The target is the acetolactate synthase small subunit from Brevibacillus.

Target sequence: MEQRVQVLVENQPGVLARVAALYAEQGVNIDSFSVQPVAGSGLSRMLIVTSCDPAVLAQIVRQMEQLPEVKQVEQIEEAAKEPPAEETD

Starting antibody Fv, numbered sequentially along each chain: VH: EVQLVESGGGLVKPGGSLKLSCAASGFTFSDYDMSWVRQTPEKRLELVAHIFYLRGGTYYPDTVKGRFTISRDNAKNTLYLQMSSLKSEDTAMYYCTRILGVYFYFAYWGQGTTLTVSS VL: DIVMTQSHKFMSTSVGDRVSITCKASQDVNEVLAWYQQRPGQSPKLLIYSASTRFTGVPDRFTGSGSGTDFTFTISSVQAEDLAVYYCQQSQSLNATFGGGTKLEIK

Predicted complex (target, then binder):
Amino acid sequence: MEQRVQVLVENQPGVLARVAALYAEQGVNIDSFSVQPVAGSGLSRMLIVTSCDPAVLAQIVRQMEQLPEVKQVEQIEEAAKEPPAEETD
Amino acid sequence: EVQLVESGGGLVKPGGSLKLSCAASGFTFSDYDMSWVRQTPEKRLELVAHIFYLRGGTYYPDTVKGRFTISRDNAKNTLYLQMSSLKSEDTAMYYCTRILGVYFYFAYWGQGTTLTVSS
Amino acid sequence: DIVMTQSHKFMSTSVGDRVSITCKASQDVNEVLAWYQQRPGQSPKLLIYSASTRFTGVPDRFTGSGSGTDFTFTISSVQAEDLAVYYCQQSQSLNATFGGGTKLEIK
């Protein structure tokens, strides 16, 4: 089952490595890892995609929340995004 | 059911102070970021203050920075906005909001409490 | 700050019509855009987030589209209860900013 986590972090050296290490410590492979800066803030948003047990992910999330650089963590439940309405006129 | 109930609004003279409260129920309050959003008499919506659920981090737009303080009491499920050095431009309906995710999408809103700043 | 512009302050329509409301951002906000409905005397309600995702409980007639700087909110078949002001809002920056609103009037 695909598991998605979004993280708001301070944009500092080594933050990506510390976040990734939490997954590695639990034996979880990361399928996708993307980062986008938040303009004018010194923060970045990460999207991390894995396939792991929800209980293991919850533990990783609790560990992320202990990192001083982490401002917010959101577990995103997998829900089908509805397509945009088709223009039919 | 998520419920947010604001209180503490009123009439204040310029330069005065007032503290707003928001009682939250129906969710685990300590797990969520919260914000105050205001609506001016001209119907403009403006972010006023944001508090992160982690370590009490805050964000303020420049218009209120240094005058307003957002805070929370997780034991009481209550959000606060301490306002000082009030100006006529601060006259608005103040809403307590709960954030959806890491972006500031304002998913749940209270009924609002009105602040009037007038001589 | 990112300025959000809704070019039409008022729009008039009839029950059953299709109506579209536009919103333009002063700089690229990707898909980080929401739409809110505020009925007379009520608090705003979130309808759409991430440009096109309906919030829980929002009817299918409400849709959103666009990315970057140009966004559209559409009601496919207007109902009487859709009389409201509609606001767009970006959250690409921490200072989330709202459009000026578009009041939908029903003849």
């Amino acid at each position: 089952m695909e598991q998605r986590v979004q993280v708001l972090v301070e944009n500092q050296p080594g933050v990506l490595a510390r976040v990734a290490a939490l997954y590695a410590e639990q034996g979880v492979n990361i399928d996708s890892f993307s980062v986008q800066p938040v303009a004018g803030s010194g923060l970045s948003r990460m999207l991390i995609v894995t396939s792991c047990d929800p209980a293991v992910l919850a533990q990783i999330v609790r560990q992320m929340e202990q990192l001083p650089e982490v401002k917010q963590v959101e577990q995103i439940e997998e829900a089908a995004k509805e397509p945009p309405a088709e223009e039919t006129d | 059911e998520v419920q947010l109930v604001e209180s503490g609004g009123g009439l204040v003279k310029p330069g005065g102070s007032l503290k707003l409260s928001c009682a939250a129920s129906g969710f685990t309050f300590s797990d969520y970021d919260m914000s105050w959003v205001r609506q001016t008499p001209e119907k403009r919506l403006e972010l006023v203050a944001h508090i992160f659920y982690l370590r009490g981090g805050t964000y303020y737009p420049d218009t209120v920075k240094g005058r307003f303080t957002i805070s929370r009491d997780n034991a009481k499920n209550t959000l606060y906005l301490q306002m000082s050095s009030l100006k006529s431009e601060d006259t608005a309906m103040y809403y307590c909001t709960r954030i959806l995710g890491v972006y500031f999408y304002f998913a749940y809103w209270g009924q609002g409490t009105t602040l009037t700043v007038s001589s | 700050d990112i300025v959000m512009t809704q070019s039409h302050k008022f729009m008039s329509t009839s029950v059953g019509d299709r109506v579209s409301i536009t919103c333009k951002a002063s700089q690229d906000v990707n898909e980080v855009l929401a739409w809110y409905q505020q009925r007379p005397g009520q608090s705003p309600k979130l309808l759409i987030y991430s440009a096109s995702t309906r919030f829980t409980g929002v009817p299918d007639r409400f849709t959103g589209s666009g990315s970057g700087t140009d966004f559209t909110f559409t009601i496919s078949s207007v109902q009487a209860e859709d009389l409201a002001v509609y606001y767009c809002q970006q959250s690409q920056s921490l200072n989330a900013t709202f459009g000026g609103g578009t009041k939908l009037e029903i003849k």

All structures and binding effects here are computational predictions, not experimental measurements.

## Step 1: VH D33H

Problem: Is VH D33H likely to be harmful to binding?

Solution: Yes, it is predicted to be very harmful. In the parent, the best design so far, VH Asp33 in CDR-H1 hydrogen-bonds to target Gln72 and rests against it. With histidine, the complex cannot be modelled reliably. The bulkier ring may not fit where the short carboxylate does.

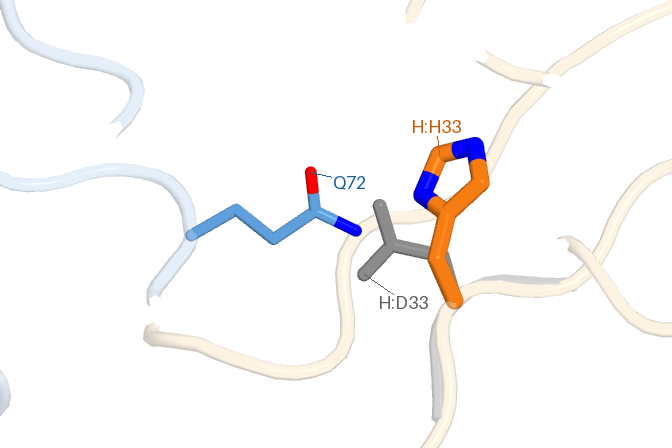
VH D33H laid onto the parent's pose near target Gln72, with the old side chain gray, the new one orange and the target's residues blue. Each close-up shows one of several predicted models, with close polar atoms joined by dashes; a bond that most other predictions lack is treated as absent in the text.

## Step 2: VH Y103W

Problem: Evaluate the effect of VH Y103W on affinity for the target.

Solution: There is no discernible effect on predicted affinity, so the parent stays. Either aromatic ring lies against target Arg45 from this CDR-H3 position. VH Val102 gains contact with target Val7 and Leu8, and its backbone bonds to Arg45 instead of Glu74, while VH Asp33 loses its bond to target Gln72. These changes may cancel out.

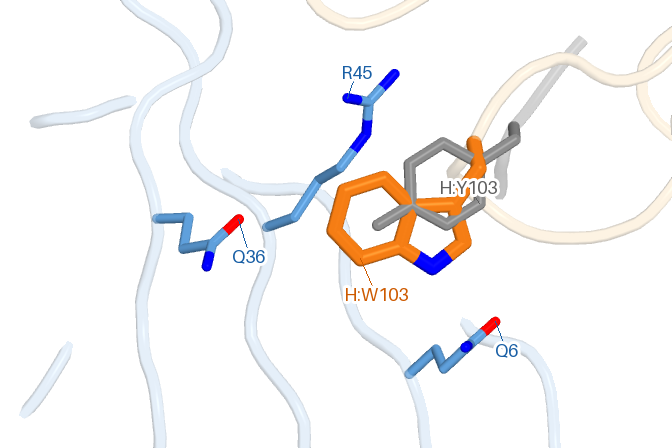
VH Y103W with target Gln6, Gln36 and Arg45.

## Step 3: VL L94F

Problem: I need a binder at least as good as the parent. Does VL L94F clear that bar?

Solution: No, it is predicted to fall far short. VL Leu94 in CDR-L3 nestles against target Val38, Ser41 and Leu43. Phenylalanine is also hydrophobic, yet yields no trustworthy binding arrangement, perhaps because its rigid ring is too large for this patch.

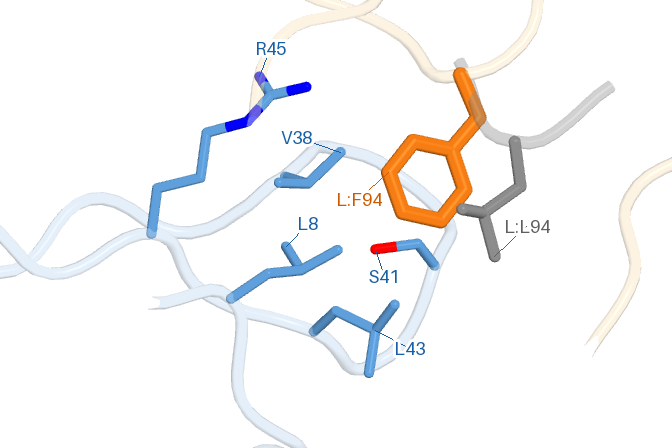
VL L94F with target Leu8, Val38, Ser41, Leu43 and Arg45.

## Step 4: VL Q92Y

Problem: Would VL Q92Y bind the target less well than the parent?

Solution: No, it is expected to bind about as well, and the parent is kept. VL Gln92 in CDR-L3 only grazes target Val38 and Arg45. Tyrosine brushes these and Gln36 as the binder shifts, but the ring seems to find no close fit.

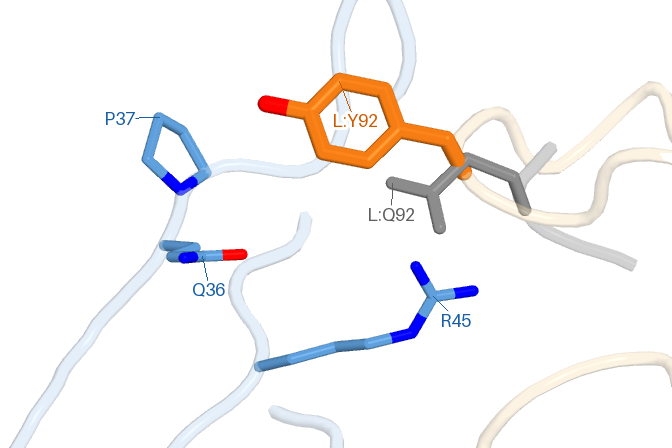
VL Q92Y with target Gln36, Pro37 and Arg45.

## Step 5: VL S52N

Problem: State whether VL S52N is favourable or unfavourable for binding.

Solution: Neither; it looks neutral in the prediction and is not adopted. VL Ser52 in CDR-L2 skims target Lys81 and Glu82, while asparagine makes no lasting contact. A new bond from the VH Val102 backbone to target Arg45 brings no evident benefit.

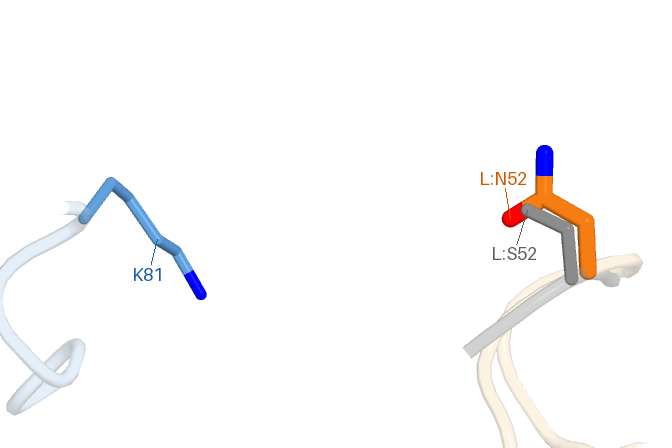
VL S52N with target Lys81.

## Step 6: VH D33E

Problem: Before I put VH D33E on the order sheet, does it hurt binding?

Solution: Yes, predicted binding suffers badly. Glutamate keeps the charge of VH Asp33, the partner of target Gln72, but is one carbon longer, and no dependable pose emerges. Together with histidine, this suggests that the position needs a short side chain and that charge alone is insufficient.

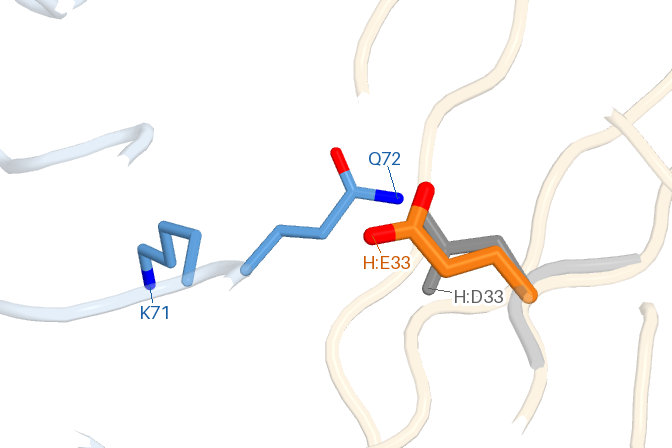
VH D33E laid onto the parent's pose, with target Lys71 and Gln72.

## Step 7: VL S93G

Problem: Is VL S93G likely to be harmful to binding?

Solution: No, it is predicted to be neutral, and the parent stands. VL Ser93 in CDR-L3 has no stable hold on the target, so removing its side chain probably costs little. The binder repositions, leaving glycine in faint contact with target Val38.

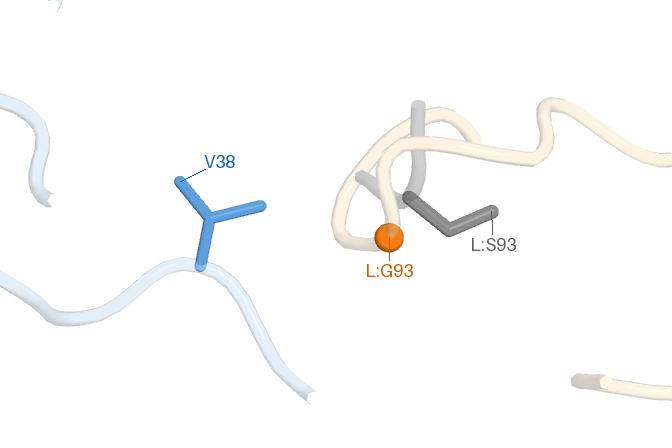
VL S93G with target Val38.

## Step 8: VL S50A

Problem: Evaluate the effect of VL S50A on affinity.

Solution: Computed affinity is essentially unchanged, so serine stays. The binder settles differently, but neither residue at this CDR-L2 position consistently reaches the target. The hydroxyl appears dispensable.

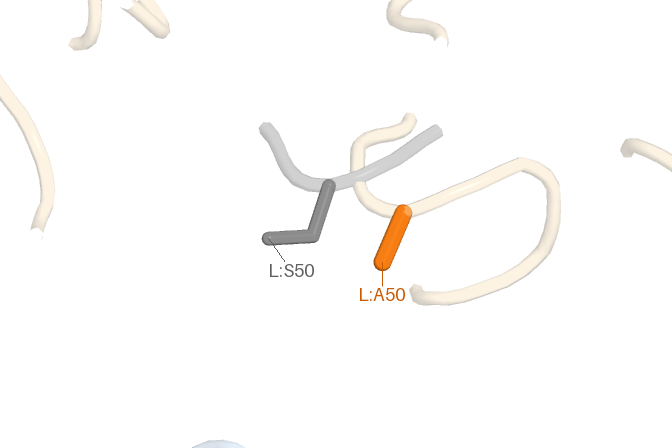
VL S50A, with no target residue close enough to be drawn.

## Step 9: VH Y53R

Problem: I need at least the parent's binding. Does VH Y53R clear that bar?

Solution: Yes, it is predicted to surpass it, and becomes the parent. VH Tyr53 in CDR-H2 hydrogen-bonds to target Glu65 and the Val73 backbone, and lies against Glu65 and Gln72. Arginine keeps the Val73 bond and the Gln72 packing, adds a bond to Gln72, and forms a salt bridge with Glu65.

Nearby, VH Val102 gains contact with target Val73, while the VH Gly101 backbone lets go of target Gln72. Pairing a positive charge with the helix's glutamate plausibly explains the gain.

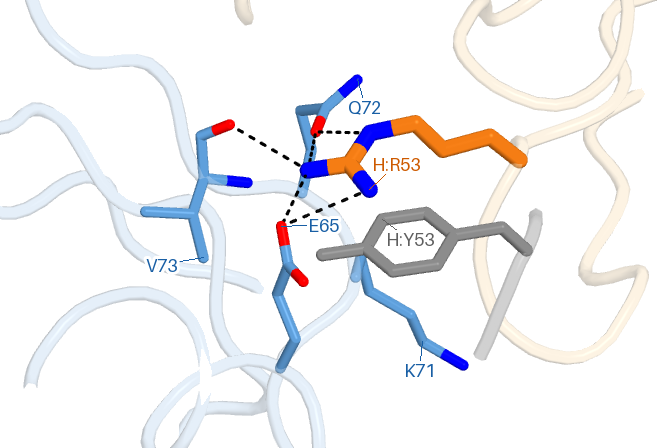
VH Y53R with target Glu65, Lys71, Gln72 and Val73.

## Step 10: VL L94V

Problem: Would VL L94V bind less well than the parent?

Solution: Yes, less well according to the prediction. The shorter valine touches target Ser41 but loses leucine's contacts with Val38 and Leu43, and VH Val102 slips off target Val73. With phenylalanine also faring poorly, this patch seems to need leucine's reach without extra bulk.

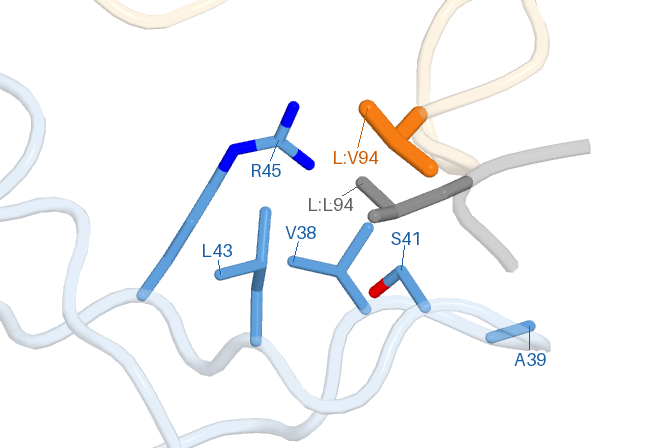
VL L94V with target Val38, Ala39, Ser41, Leu43 and Arg45.

## Step 11: VH R55L

Problem: State whether VH R55L is favourable or unfavourable for binding.

Solution: It is predicted to be strongly unfavourable. VH Arg55 in CDR-H2 hydrogen-bonds to the backbone of target Glu65, Leu67 and Val70 and leans on Pro68, where a helix gives way to a loop. Exposed backbone carbonyls suit arginine's hydrogen-bond donors. Leucine's side chain has none, which may be why the variant cannot be placed with confidence.

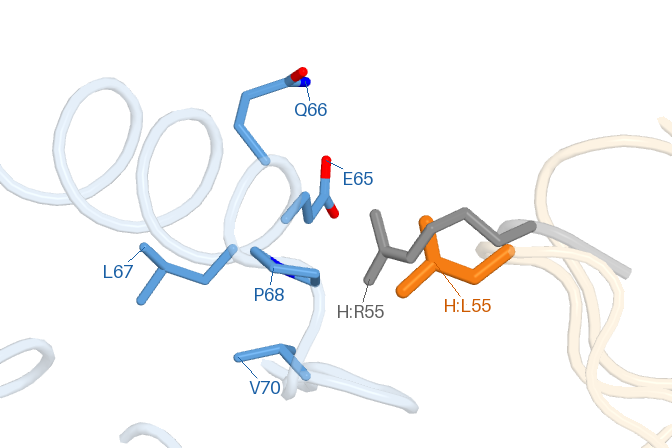
VH R55L laid onto the parent's pose, with target Glu65, Gln66, Leu67, Pro68 and Val70.

## Step 12: VH F104W

Problem: Before I order VH F104W, tell me: does it hurt binding?

Solution: No, it is predicted to help, and joins Y53R in the parent. VH Phe104 in CDR-H3 makes no persistent target contact. Tryptophan offers a ring NH and hydrogen-bonds to target Gln72, a possible source of the gain.

The neighbours rearrange too. VH Asp33 packs against target Gln72 and the VH Gly101 backbone bonds to it again, while VH Arg53 releases it. VH Leu54 leaves target Lys71, and VH Asp33 comes near the similarly charged target Glu74.

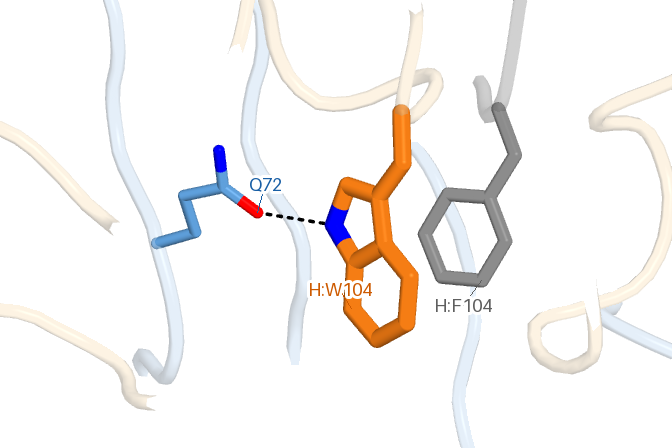
VH F104W with target Gln72.

## Step 13: VL S93A

Problem: Is VL S93A likely to be harmful to binding?

Solution: No, it is expected to be neutral and is not carried forward. In this parent, VL Ser93 lightly touches target Val38 and Arg45; alanine brushes only Arg45. As with glycine, losing the hydroxyl seems to matter little.

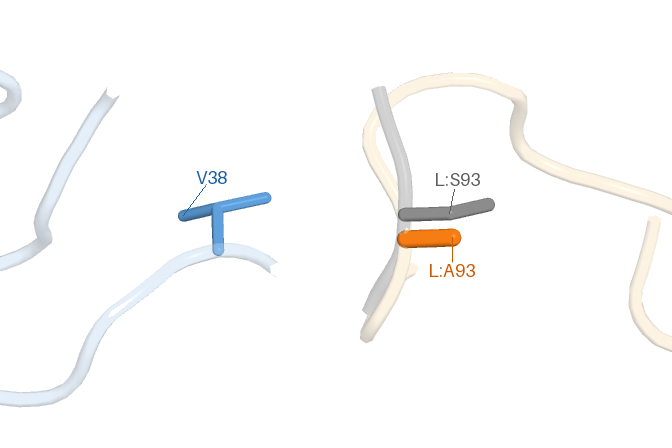
VL S93A with target Val38.

## Step 14: VL S52N

Problem: Evaluate the effect of VL S52N on affinity in the current parent.

Solution: Again, predicted affinity hardly moves, and serine remains. Neither side chain now keeps contact with the target, consistent with a position outside the working interface.

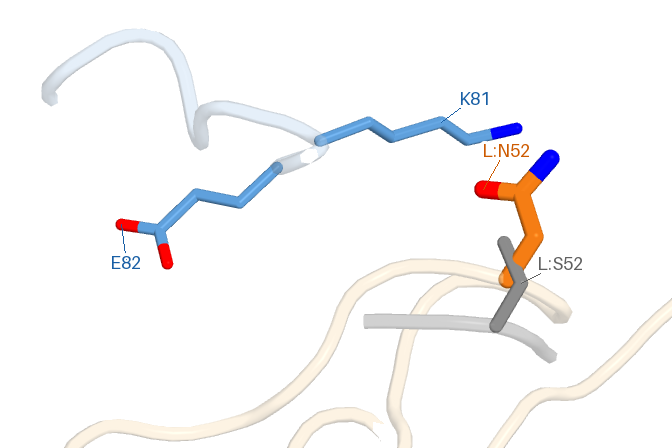
VL S52N with target Lys81 and Glu82.

## Step 15: VL S91R

Problem: I need to match or beat the parent. Does VL S91R clear that bar?

Solution: No, its predicted binding falls far short. Both residues at this CDR-L3 position bond to target Arg45 through their backbone, but the pose changes. VH Asp33 loses its packing on target Gln72 and moves away from Glu74, and VH Gly101 loses its Gln72 bond. VH Arg53 regains target Gln72, and the VH Val102 backbone bonds to target Glu74.

These exchanges do not explain so large a drop. A long, positive side chain may be hard to accommodate near target Arg45.

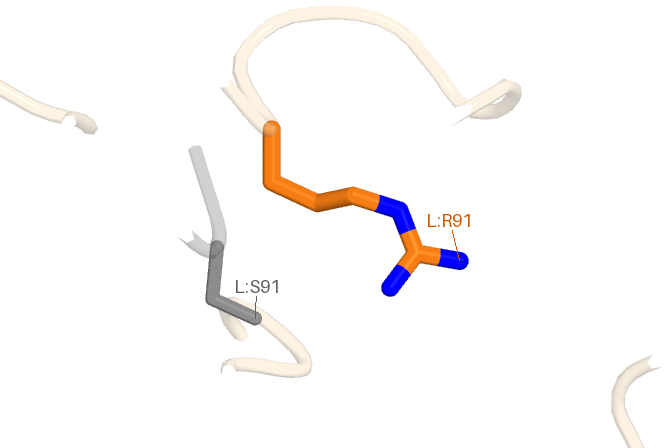
VL S91R, with no target residue close enough to be drawn.

## Step 16: VH L100G

Problem: Would VH L100G bind less well than the parent?

Solution: No, it is predicted to bind better, and becomes the parent. VH Leu100 in CDR-H3 has no regular target contact, and glycine only skims target Gln72 and Glu74. VH Arg53 recovers its bond and packing with target Gln72, and the VH Val102 backbone bonds to target Glu74. VH Asp33 moves away from that glutamate and stops packing on Gln72, while VH Gly101 gives up its Gln72 bond.

Glycine may let the loop settle more comfortably. However, the same exchanges accompany VL S91R, so they cannot alone explain the gain.

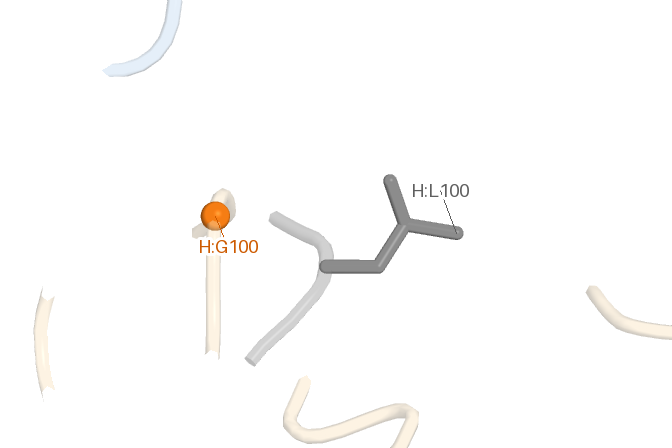
VH L100G, with the old binder laid onto the new pose and no target residue close enough to be drawn.

## Step 17: VH Y103N

Problem: State whether VH Y103N is favourable or unfavourable for binding.

Solution: The prediction is unfavourable, so tyrosine stays. Asparagine still touches target Arg45 and even adds a hydrogen bond to it, though the binder shifts. Since tryptophan is tolerated, a broad aromatic face probably serves this arginine better than a small polar group.

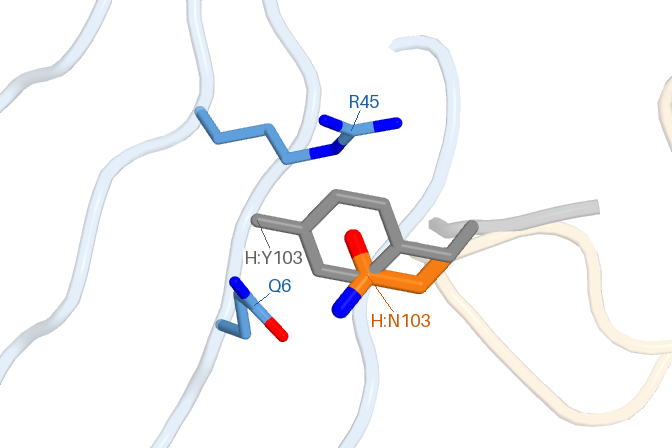
VH Y103N with target Gln6 and Arg45.

## What the target wants

The best design is VH Y53R+L100G+F104W. It is predicted to bind far better than the start, and its interface is modelled with confidence.

Final sequence: VH: EVQLVESGGGLVKPGGSLKLSCAASGFTFSDYDMSWVRQTPEKRLELVAHIFRLRGGTYYPDTVKGRFTISRDNAKNTLYLQMSSLKSEDTAMYYCTRIGGVYWYFAYWGQGTTLTVSS VL: DIVMTQSHKFMSTSVGDRVSITCKASQDVNEVLAWYQQRPGQSPKLLIYSASTRFTGVPDRFTGSGSGTDFTFTISSVQAEDLAVYYCQQSQSLNATFGGGTKLEIK

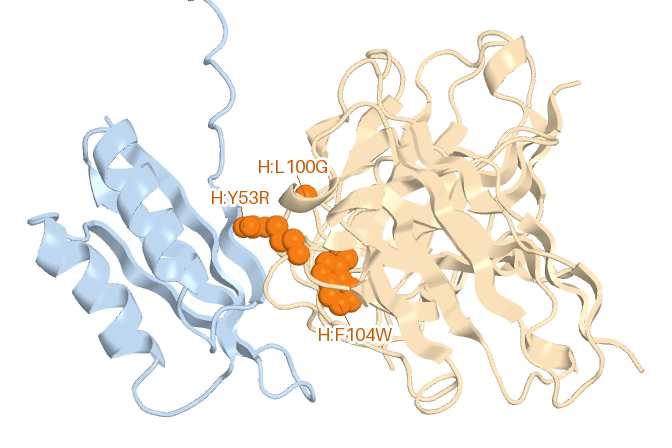
The final complex, with the target pale blue, the binder pale orange and side chains that differ from the start as orange spheres.

Around the target's helix end, the predictions favour VH Arg53 to pair with Glu65 and VH Arg55 to bond to the exposed backbone. Hydrophobic VH Phe52 covers target Leu8 and Lys71, and VH Leu54 meets target Glu65 and Val70, though neither position is varied here.

Along the target's strands, they favour short VH Asp33 at Gln72, glycine at VH 100 and tryptophan at VH 104, although that tryptophan's bond to Gln72 is not seen in the final model. VH Val102, also unvaried, packs against target Gln6, Val7, Leu8 and Gln72, and its backbone bonds to Arg45 and Glu74.

Target Arg45 is best served, in these models, by an aromatic ring at VH 103 and backbone bonds from VL Ser91 and Gln92. The patch of target Val38, Ser41 and Leu43 prefers leucine at VL 94. The replacements tried at VL 50, 52, 92 and 93 make little predicted difference.

The predictions argue against enlarging VH Asp33, removing the donors of VH Arg55, trading the ring at VH 103 for a small polar group, placing arginine at VL 91, or making VL Leu94 shorter or bulkier.